Engineer: The site on this universal stress protein A-like protein from Hydra vulgaris offers a strand edge with backbone groups to pair, flanked by greasy side chains. How does a minibinder satisfy both?

The target is: MSSGSRTILLAVDDSETSLNAFNWYVKNFHRNDDTLLLVHVHRMPELPTMGLMIGVVPMTQTYEAIIRTSIETSNQLLASYEQRCNDCQVASKTILADNHDSPGHVICNLAKSNNADIIITGQRGLGALSRVFLGSTSDYILHHAHIPIIVVPPKINDH

The 63-residue starting design is: PDVEFDMVGRRLRVDDEVYVQHRAYIYPEDGDLIVHLFDEDDNLRFRLRIDKDGRVLEFRRLG

In silico complex, binder last:
């Protein structure tokens, strides 16, 4: 078989499901000429409601610290995956994206702009093949990216 | 049938016929990949089992 270069987009977060999908890719699907795009969609923390603002220490400084910590955590997450790729000699790139649109929309746009051939994501829980089986982000991607999506189920600890 | 699936090229060949696949939903099972292929109208048309080397082990035409 001739090997073809592939660009693989792996959506990651801080869950064990995400790590399981990564480990599955490295062990079972990876090819030497792949480029792995590690994408995390950063979710901006919600601003306090008006009820939290009255009579309280200025929230802008607190919210700025929360946002900064959230961004730092996201960068550390991506750095940890990049280190795992280096340890396994998997060629990778990281992308931290903001979710000013829905996460599914952001992932589809990144897949298109980076010419991704395949999208891989983790799945929480096992279920039937249906829209109920997919999370809302995976369902959006399935219907809009027109790129194959591999949904890796979580491992079951009690074989 | 003689079946080849090109995931990156989004093409399925069944004997002498070639199908362009618009969407593919895929999950691993027992070391293989289970592939569900849909046509442009969202109808599920094919189910495949492929091994880690891309060889088609099982093929079923649906709908």
């Amino acid at each position: 078989m001739s090997s073809g270069s592939r660009t693989i987009l792996l959506a990651v977060d801080d869950s064990e499901t995400s790590l399981n999908a990564f480990n599955w890719y490295v062990k079972n699907f990876h090819r030497n000429d792949d480029t792995l795009l590690l994408v995390h969609v950063h979710r901006m923390p919600e601003l306090p409601t008006m009820g939290l603002m009255i009579g309280v220490v200025p929230m802008t400084q607190t919210y700025e610290a929360i946002i900064r910590t959230s961004i730092e955590t996201s960068n550390q997450l991506l750095a940890s995956y990049e280190q795992r790729c280096n340890d396994c000699q998997v060629a990778s790139k990281t992308i931290l994206a903001d979710n000013h649109d829905s996460p599914g929309h952001v992932i589809c746009n990144l897949a298109k702009s980076n010419n991704a051939d395949i999208i891989i994501t983790g799945q929480r829980g096992l279920g039937a093949l249906s829209r109920v089986f997919l999370g809302s982000t995976s369902d959006y991607i399935l219907h809009h990216a027109h790129i194959p999506i591999i949904v890796v189920p979580p491992k079951i600890n009690d074989h | 049938p003689d079946v080849e699936f090109d995931m990156v090229g989004r093409r399925l060949r069944v004997d002498d016929e070639v199908y362009v696949q618009h969407r593919a939903y895929i999950y691993p099972e027992d070391g293989d990949l289970i592939v569900h292929l849909f046509d442009e109208d969202d109808n599920l048309r094919f189910r495949l089992r492929i091994d880690k080397d891309g060889r088609v082990l099982e093929f079923r035409r649906l709908g």

Analyst: It lays its fourth strand along target I149 to V151 and covers the surroundings with side chains. All structures and binding outcomes here are computational predictions, presumably reasonable guesses but not measured results.

Engineer: What about binder mutations Y25L and L33R? Y25 rests on target L134 and V151, L33 on target W24 and F29.

Analyst: The pair is expected to make a much weaker binder, with no reliable pose. Charge against two aromatic rings may be costly, but neither mutation is tested alone.

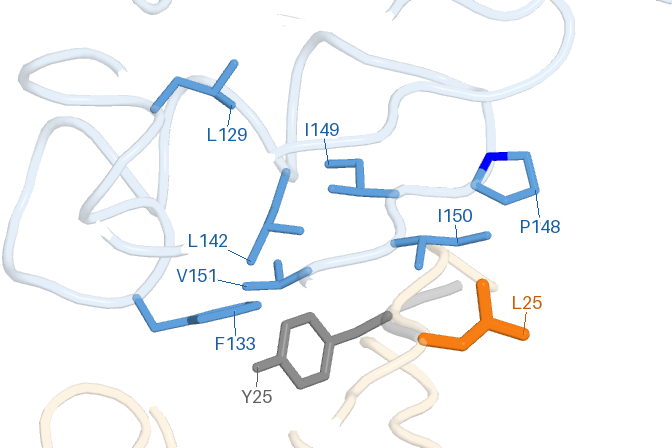
Y25L near target L142 and V151, with the old side chain gray, the new orange and target residues blue. In every panel, a dashed line is a polar contact in that particular model; the description keeps to bonds found in a majority of the models.

Engineer: Next come M7L and R10L. M7 touches target F29, I118 and P148; R10 touches P148 and hydrogen-bonds to the target's H146 backbone.

Analyst: Predicted binding is about unchanged, so the start remains the running best. Both leucines keep the packing, while the hydrogen bond and binder Y25's contact with target L134 disappear. That bond seems dispensable here.

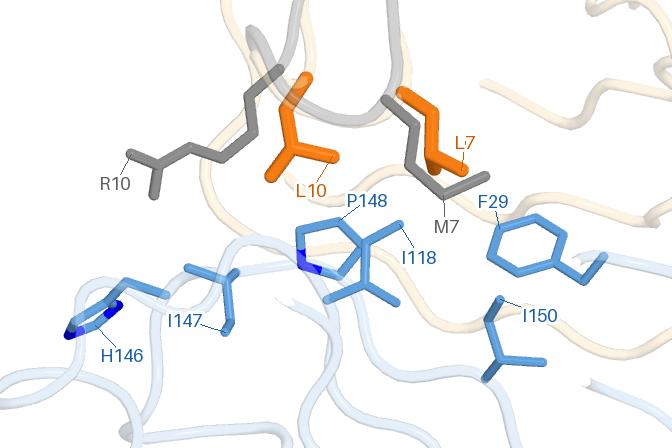
M7L and R10L near target F29, I118, H146 and P148.

Engineer: And M7V, R23Y and A24W? Besides M7's contacts, R23 meets target L142 and H143, while A24 touches target P148 and pairs backbones with I149.

Analyst: A far weaker binder is expected, without a dependable pose. Tryptophan may crowd the strand pairing, though all three mutations are suspects.

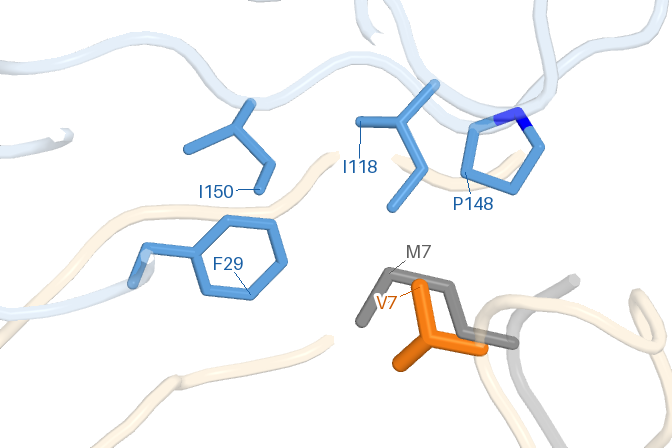
M7V near target F29, I118 and P148.

Engineer: Take R23L with I26S. R23 lies against target L142 and H143; I26 packs against target I150 and pairs backbones with I149 and V151.

Analyst: This is expected to bind much more weakly, and its placement is uncertain. Serine offers less nonpolar surface and favors strands less, which may contribute.

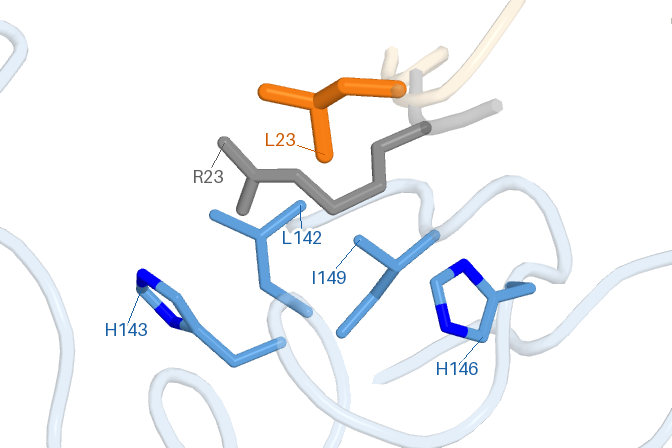
R23L, overlaid on the earlier pose, near target L142 and H143.

Engineer: How about V8Y and A24F? V8 touches target D117, and A24 sits against target P148.

Analyst: We expect a weaker binder, with no trustworthy pose. Either ring might be too bulky.

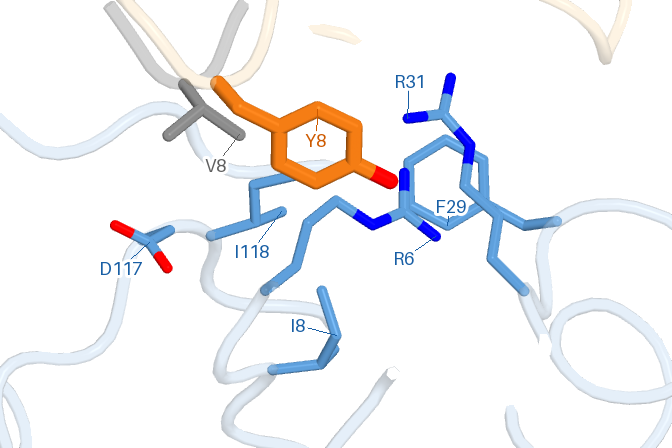
V8Y, overlaid on the earlier pose, near target R6, D117 and I118.

Engineer: What does L33V do alone, where leucine meets target W24 and F29?

Analyst: It is expected to yield a much weaker binder that lacks a clear pose. Valine is still greasy but shorter, so reaching those rings probably matters.

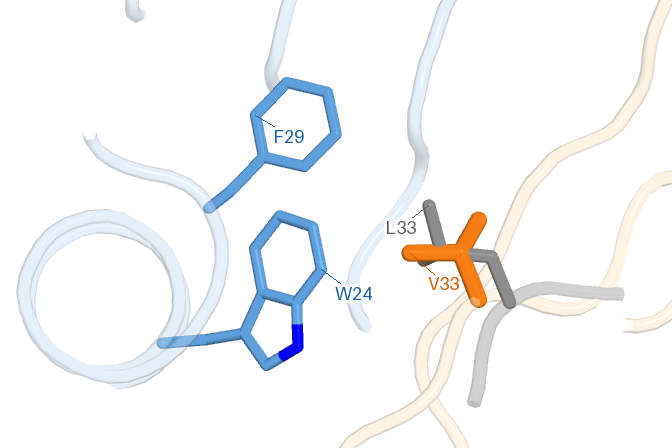
L33V beside target W24 and F29.

Engineer: Consider M7W, I26W and Y27V. M7 contacts target F29, I118 and P148, I26 covers target I150, and Y27 only grazes target V151.

Analyst: The prediction is a far weaker binder, not reliably docked. Two tryptophans may overfill the interface, but their effects cannot be separated from the valine's.

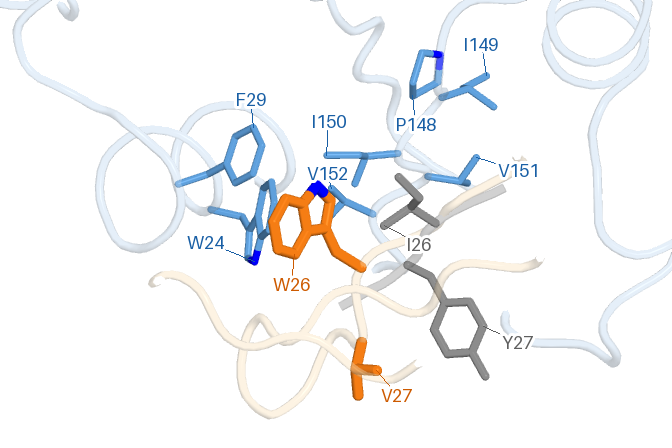
I26W and Y27V, overlaid on the earlier pose, near target I150 and V151.

Engineer: And A24H, replacing the methyl against target P148?

Analyst: Expect a much weaker binder, with no settled pose. Since tryptophan and phenylalanine here also accompany losses, the space likely cannot hold a ring.

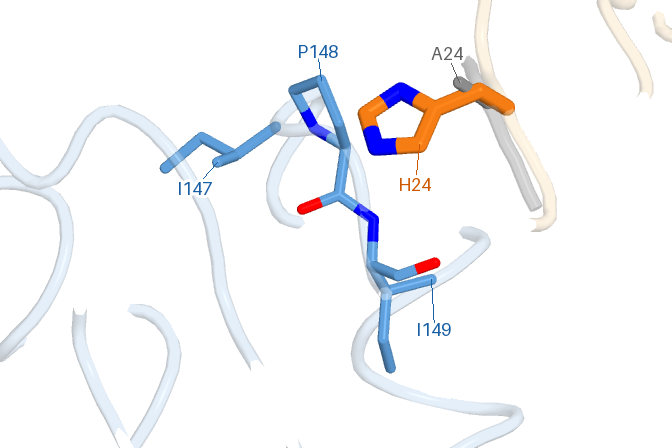
A24H, overlaid on the earlier pose, near target P148 and I149.

Engineer: What about V8I, in the loop touching target D117?

Analyst: This is expected to be a much stronger binder and becomes the running best. I8 keeps D117 and also reaches target R6 and I118. One extra carbon apparently fills a gap without a ring's bulk.

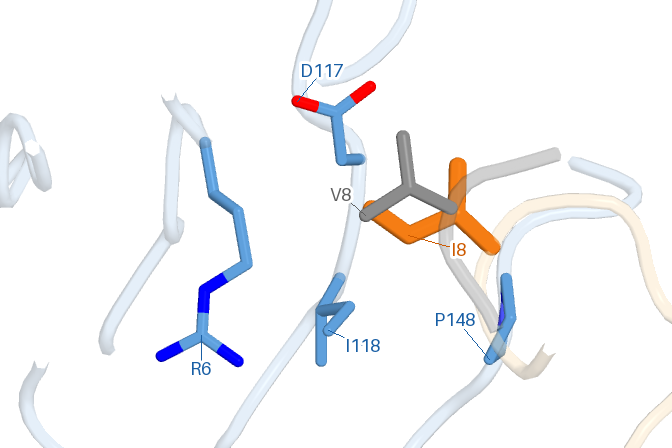
V8I near target R6, D117 and I118.

Engineer: On that background, take I26T, P28L and L33F. I26 covers target I150, P28 touches target W24, V152 and P153, and L33 meets target W24 and F29.

Analyst: Together they are expected to give a far weaker binder whose pose is unresolved. Reshaping three nonpolar contacts plausibly spoils the fit.

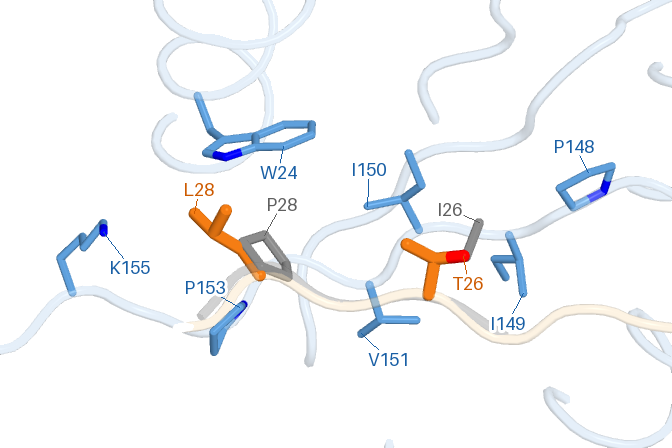
P28L and I26T, overlaid on the earlier pose, near target W24, I150 and P153.

Engineer: Now H22Y, R23H and Y25L. H22 touches and hydrogen-bonds to target H146, R23 meets target L142 and H143, and Y25 now rests on target L142 and V151.

Analyst: A stronger binder is expected, and all three join the running best. Y22 has no lasting target contact. H23 keeps arginine's packing and hydrogen-bonds to the target's L142 backbone, while L25 covers target L134 and L142. Binder R10 gains packing against target H146, and binder M7 loses target F29.

The new bond and leucine's fit may help, though credit cannot be divided. Y25L is tolerated here, which casts suspicion on L33R in the first step.

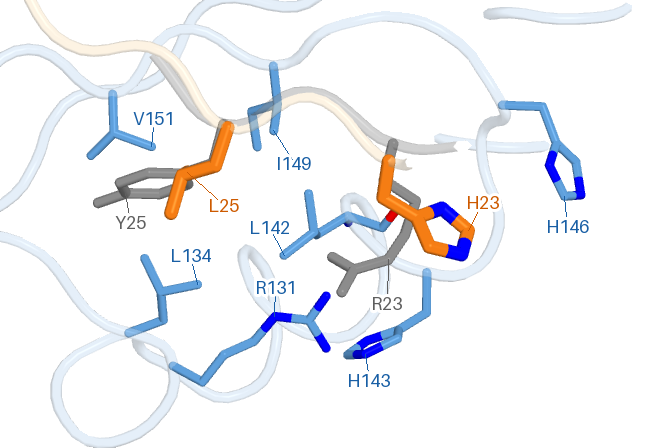
Y25L and R23H near target L134, L142 and H143.

Engineer: What of A24G, at the residue touching target P148 and pairing with I149?

Analyst: It is expected to be a much weaker binder. The backbone bond survives and binder P28 gains target I150, but the packing against P148 vanishes. Alanine's methyl probably both fills that space and steadies the strand.

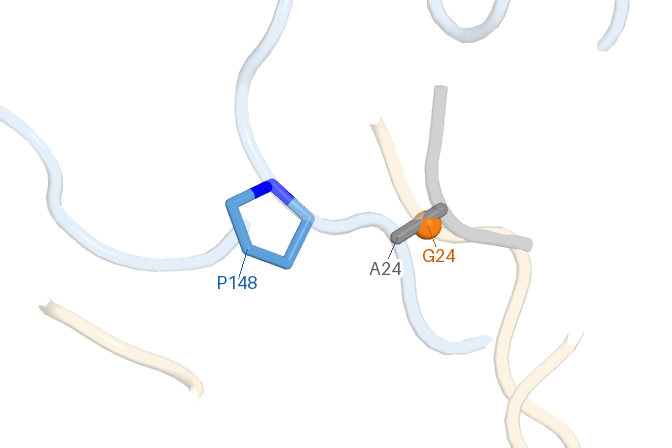
A24G beside target P148.

Engineer: Then I8Y, P28N and F38M? I8 touches target D117 and I118, P28 meets target W24, V152 and P153, and F38 contacts target R131.

Analyst: The modelled result is a far weaker binder with no convincing pose. Tyrosine may crowd the loop and asparagine may suit the greasy patch poorly, but neither is isolated.

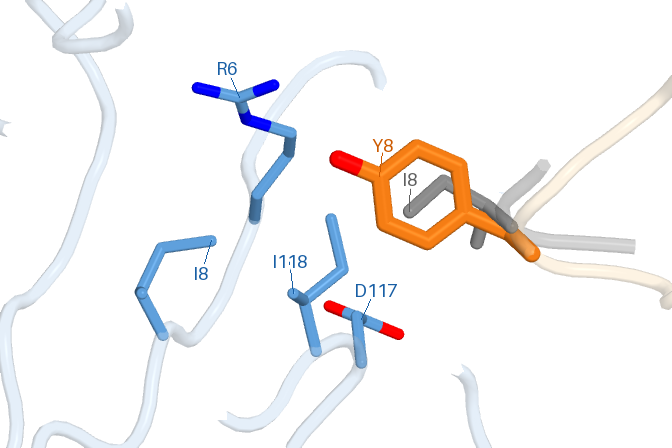
I8Y, overlaid on the earlier pose, near target R6, D117 and I118.

Engineer: How do P28M and H36I fare? P28 nestles against target W24, V152 and P153; H36 just brushes target L129.

Analyst: They are expected to produce a much weaker binder, its position uncertain. Every replacement of P28 accompanies a loss, suggesting its compact, rigid ring matters, although it never changes alone.

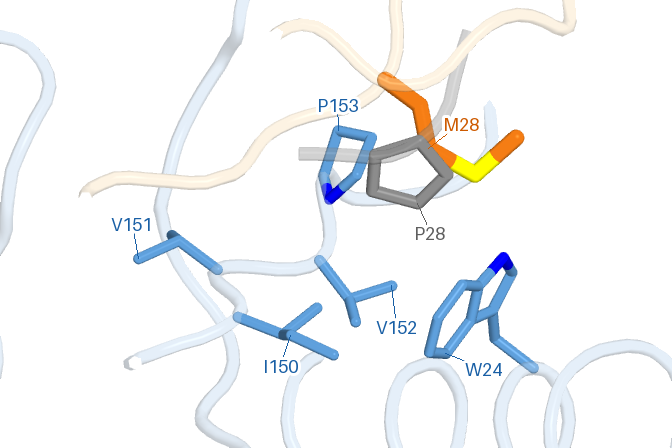
P28M near target W24, V152 and P153.

Engineer: And P1M with F59V? Neither original residue has steady contact with the target.

Analyst: This design is expected to be a stronger binder, and both mutations are carried forward. Neither new residue holds a target contact either, so the contacts do not explain the gain.

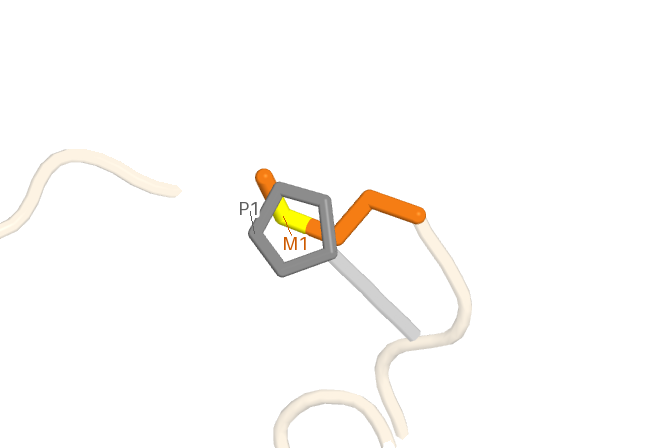
P1M, with no target residue close enough to draw.

Engineer: What about I26K, where isoleucine covers target I150 between the backbone bonds?

Analyst: A far weaker binder is expected, with no credible pose. Lysine probably buries a charge; alongside the serine, threonine and tryptophan variants, this suggests a need for a medium-sized nonpolar group.

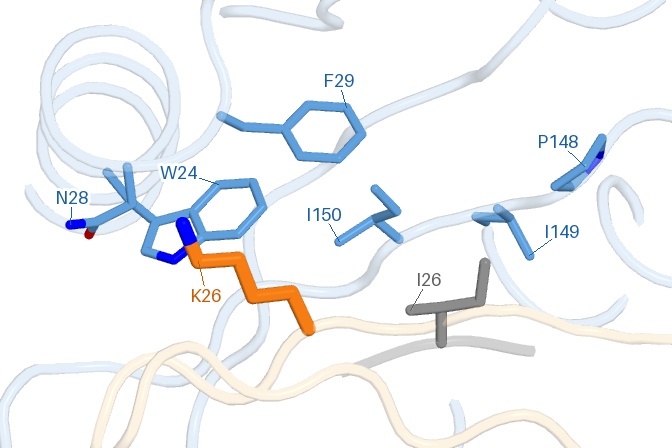
I26K, overlaid on the earlier pose, near target F29 and I150.

Engineer: Which design comes out best overall?

Analyst: The one carrying P1M, V8I, H22Y, R23H, Y25L and F59V. It is expected to be a much stronger binder than the start, with a confidently predicted interface.

Its sequence is: MDVEFDMIGRRLRVDDEVYVQYHALIYPEDGDLIVHLFDEDDNLRFRLRIDKDGRVLEVRRLG

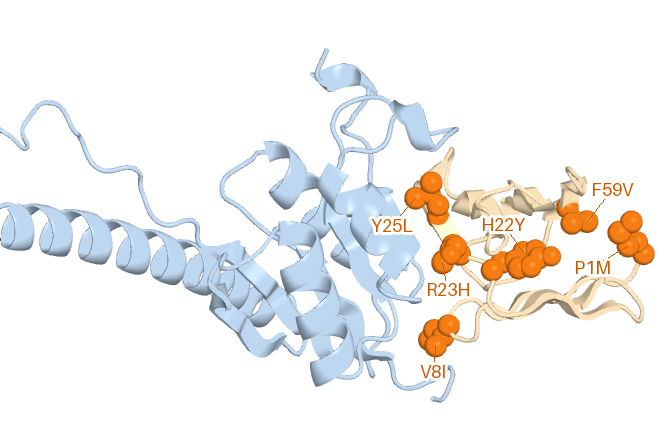
The final complex, with the target pale blue, the binder pale orange and side chains that differ from the start as orange spheres.

Engineer: So what does this target want?

Analyst: The predictions favor a strand paired with target I149 and V151, surrounded by closely sized nonpolar side chains. On the binder, that means alanine at 24 against target P148, isoleucine at 26 over target I150, and leucine at 33 reaching target W24 and F29. Isoleucine at 8, by target R6, D117 and I118, gives the clearest predicted gain.

With less certainty, they favor binder P28 against target W24, V152 and P153, and binder H23 and L25 around target L142. They argue against rings or glycine at binder position 24, charge at 26 and shortening at 33, and probably against tyrosine at 8 and polar or bulky groups at 26.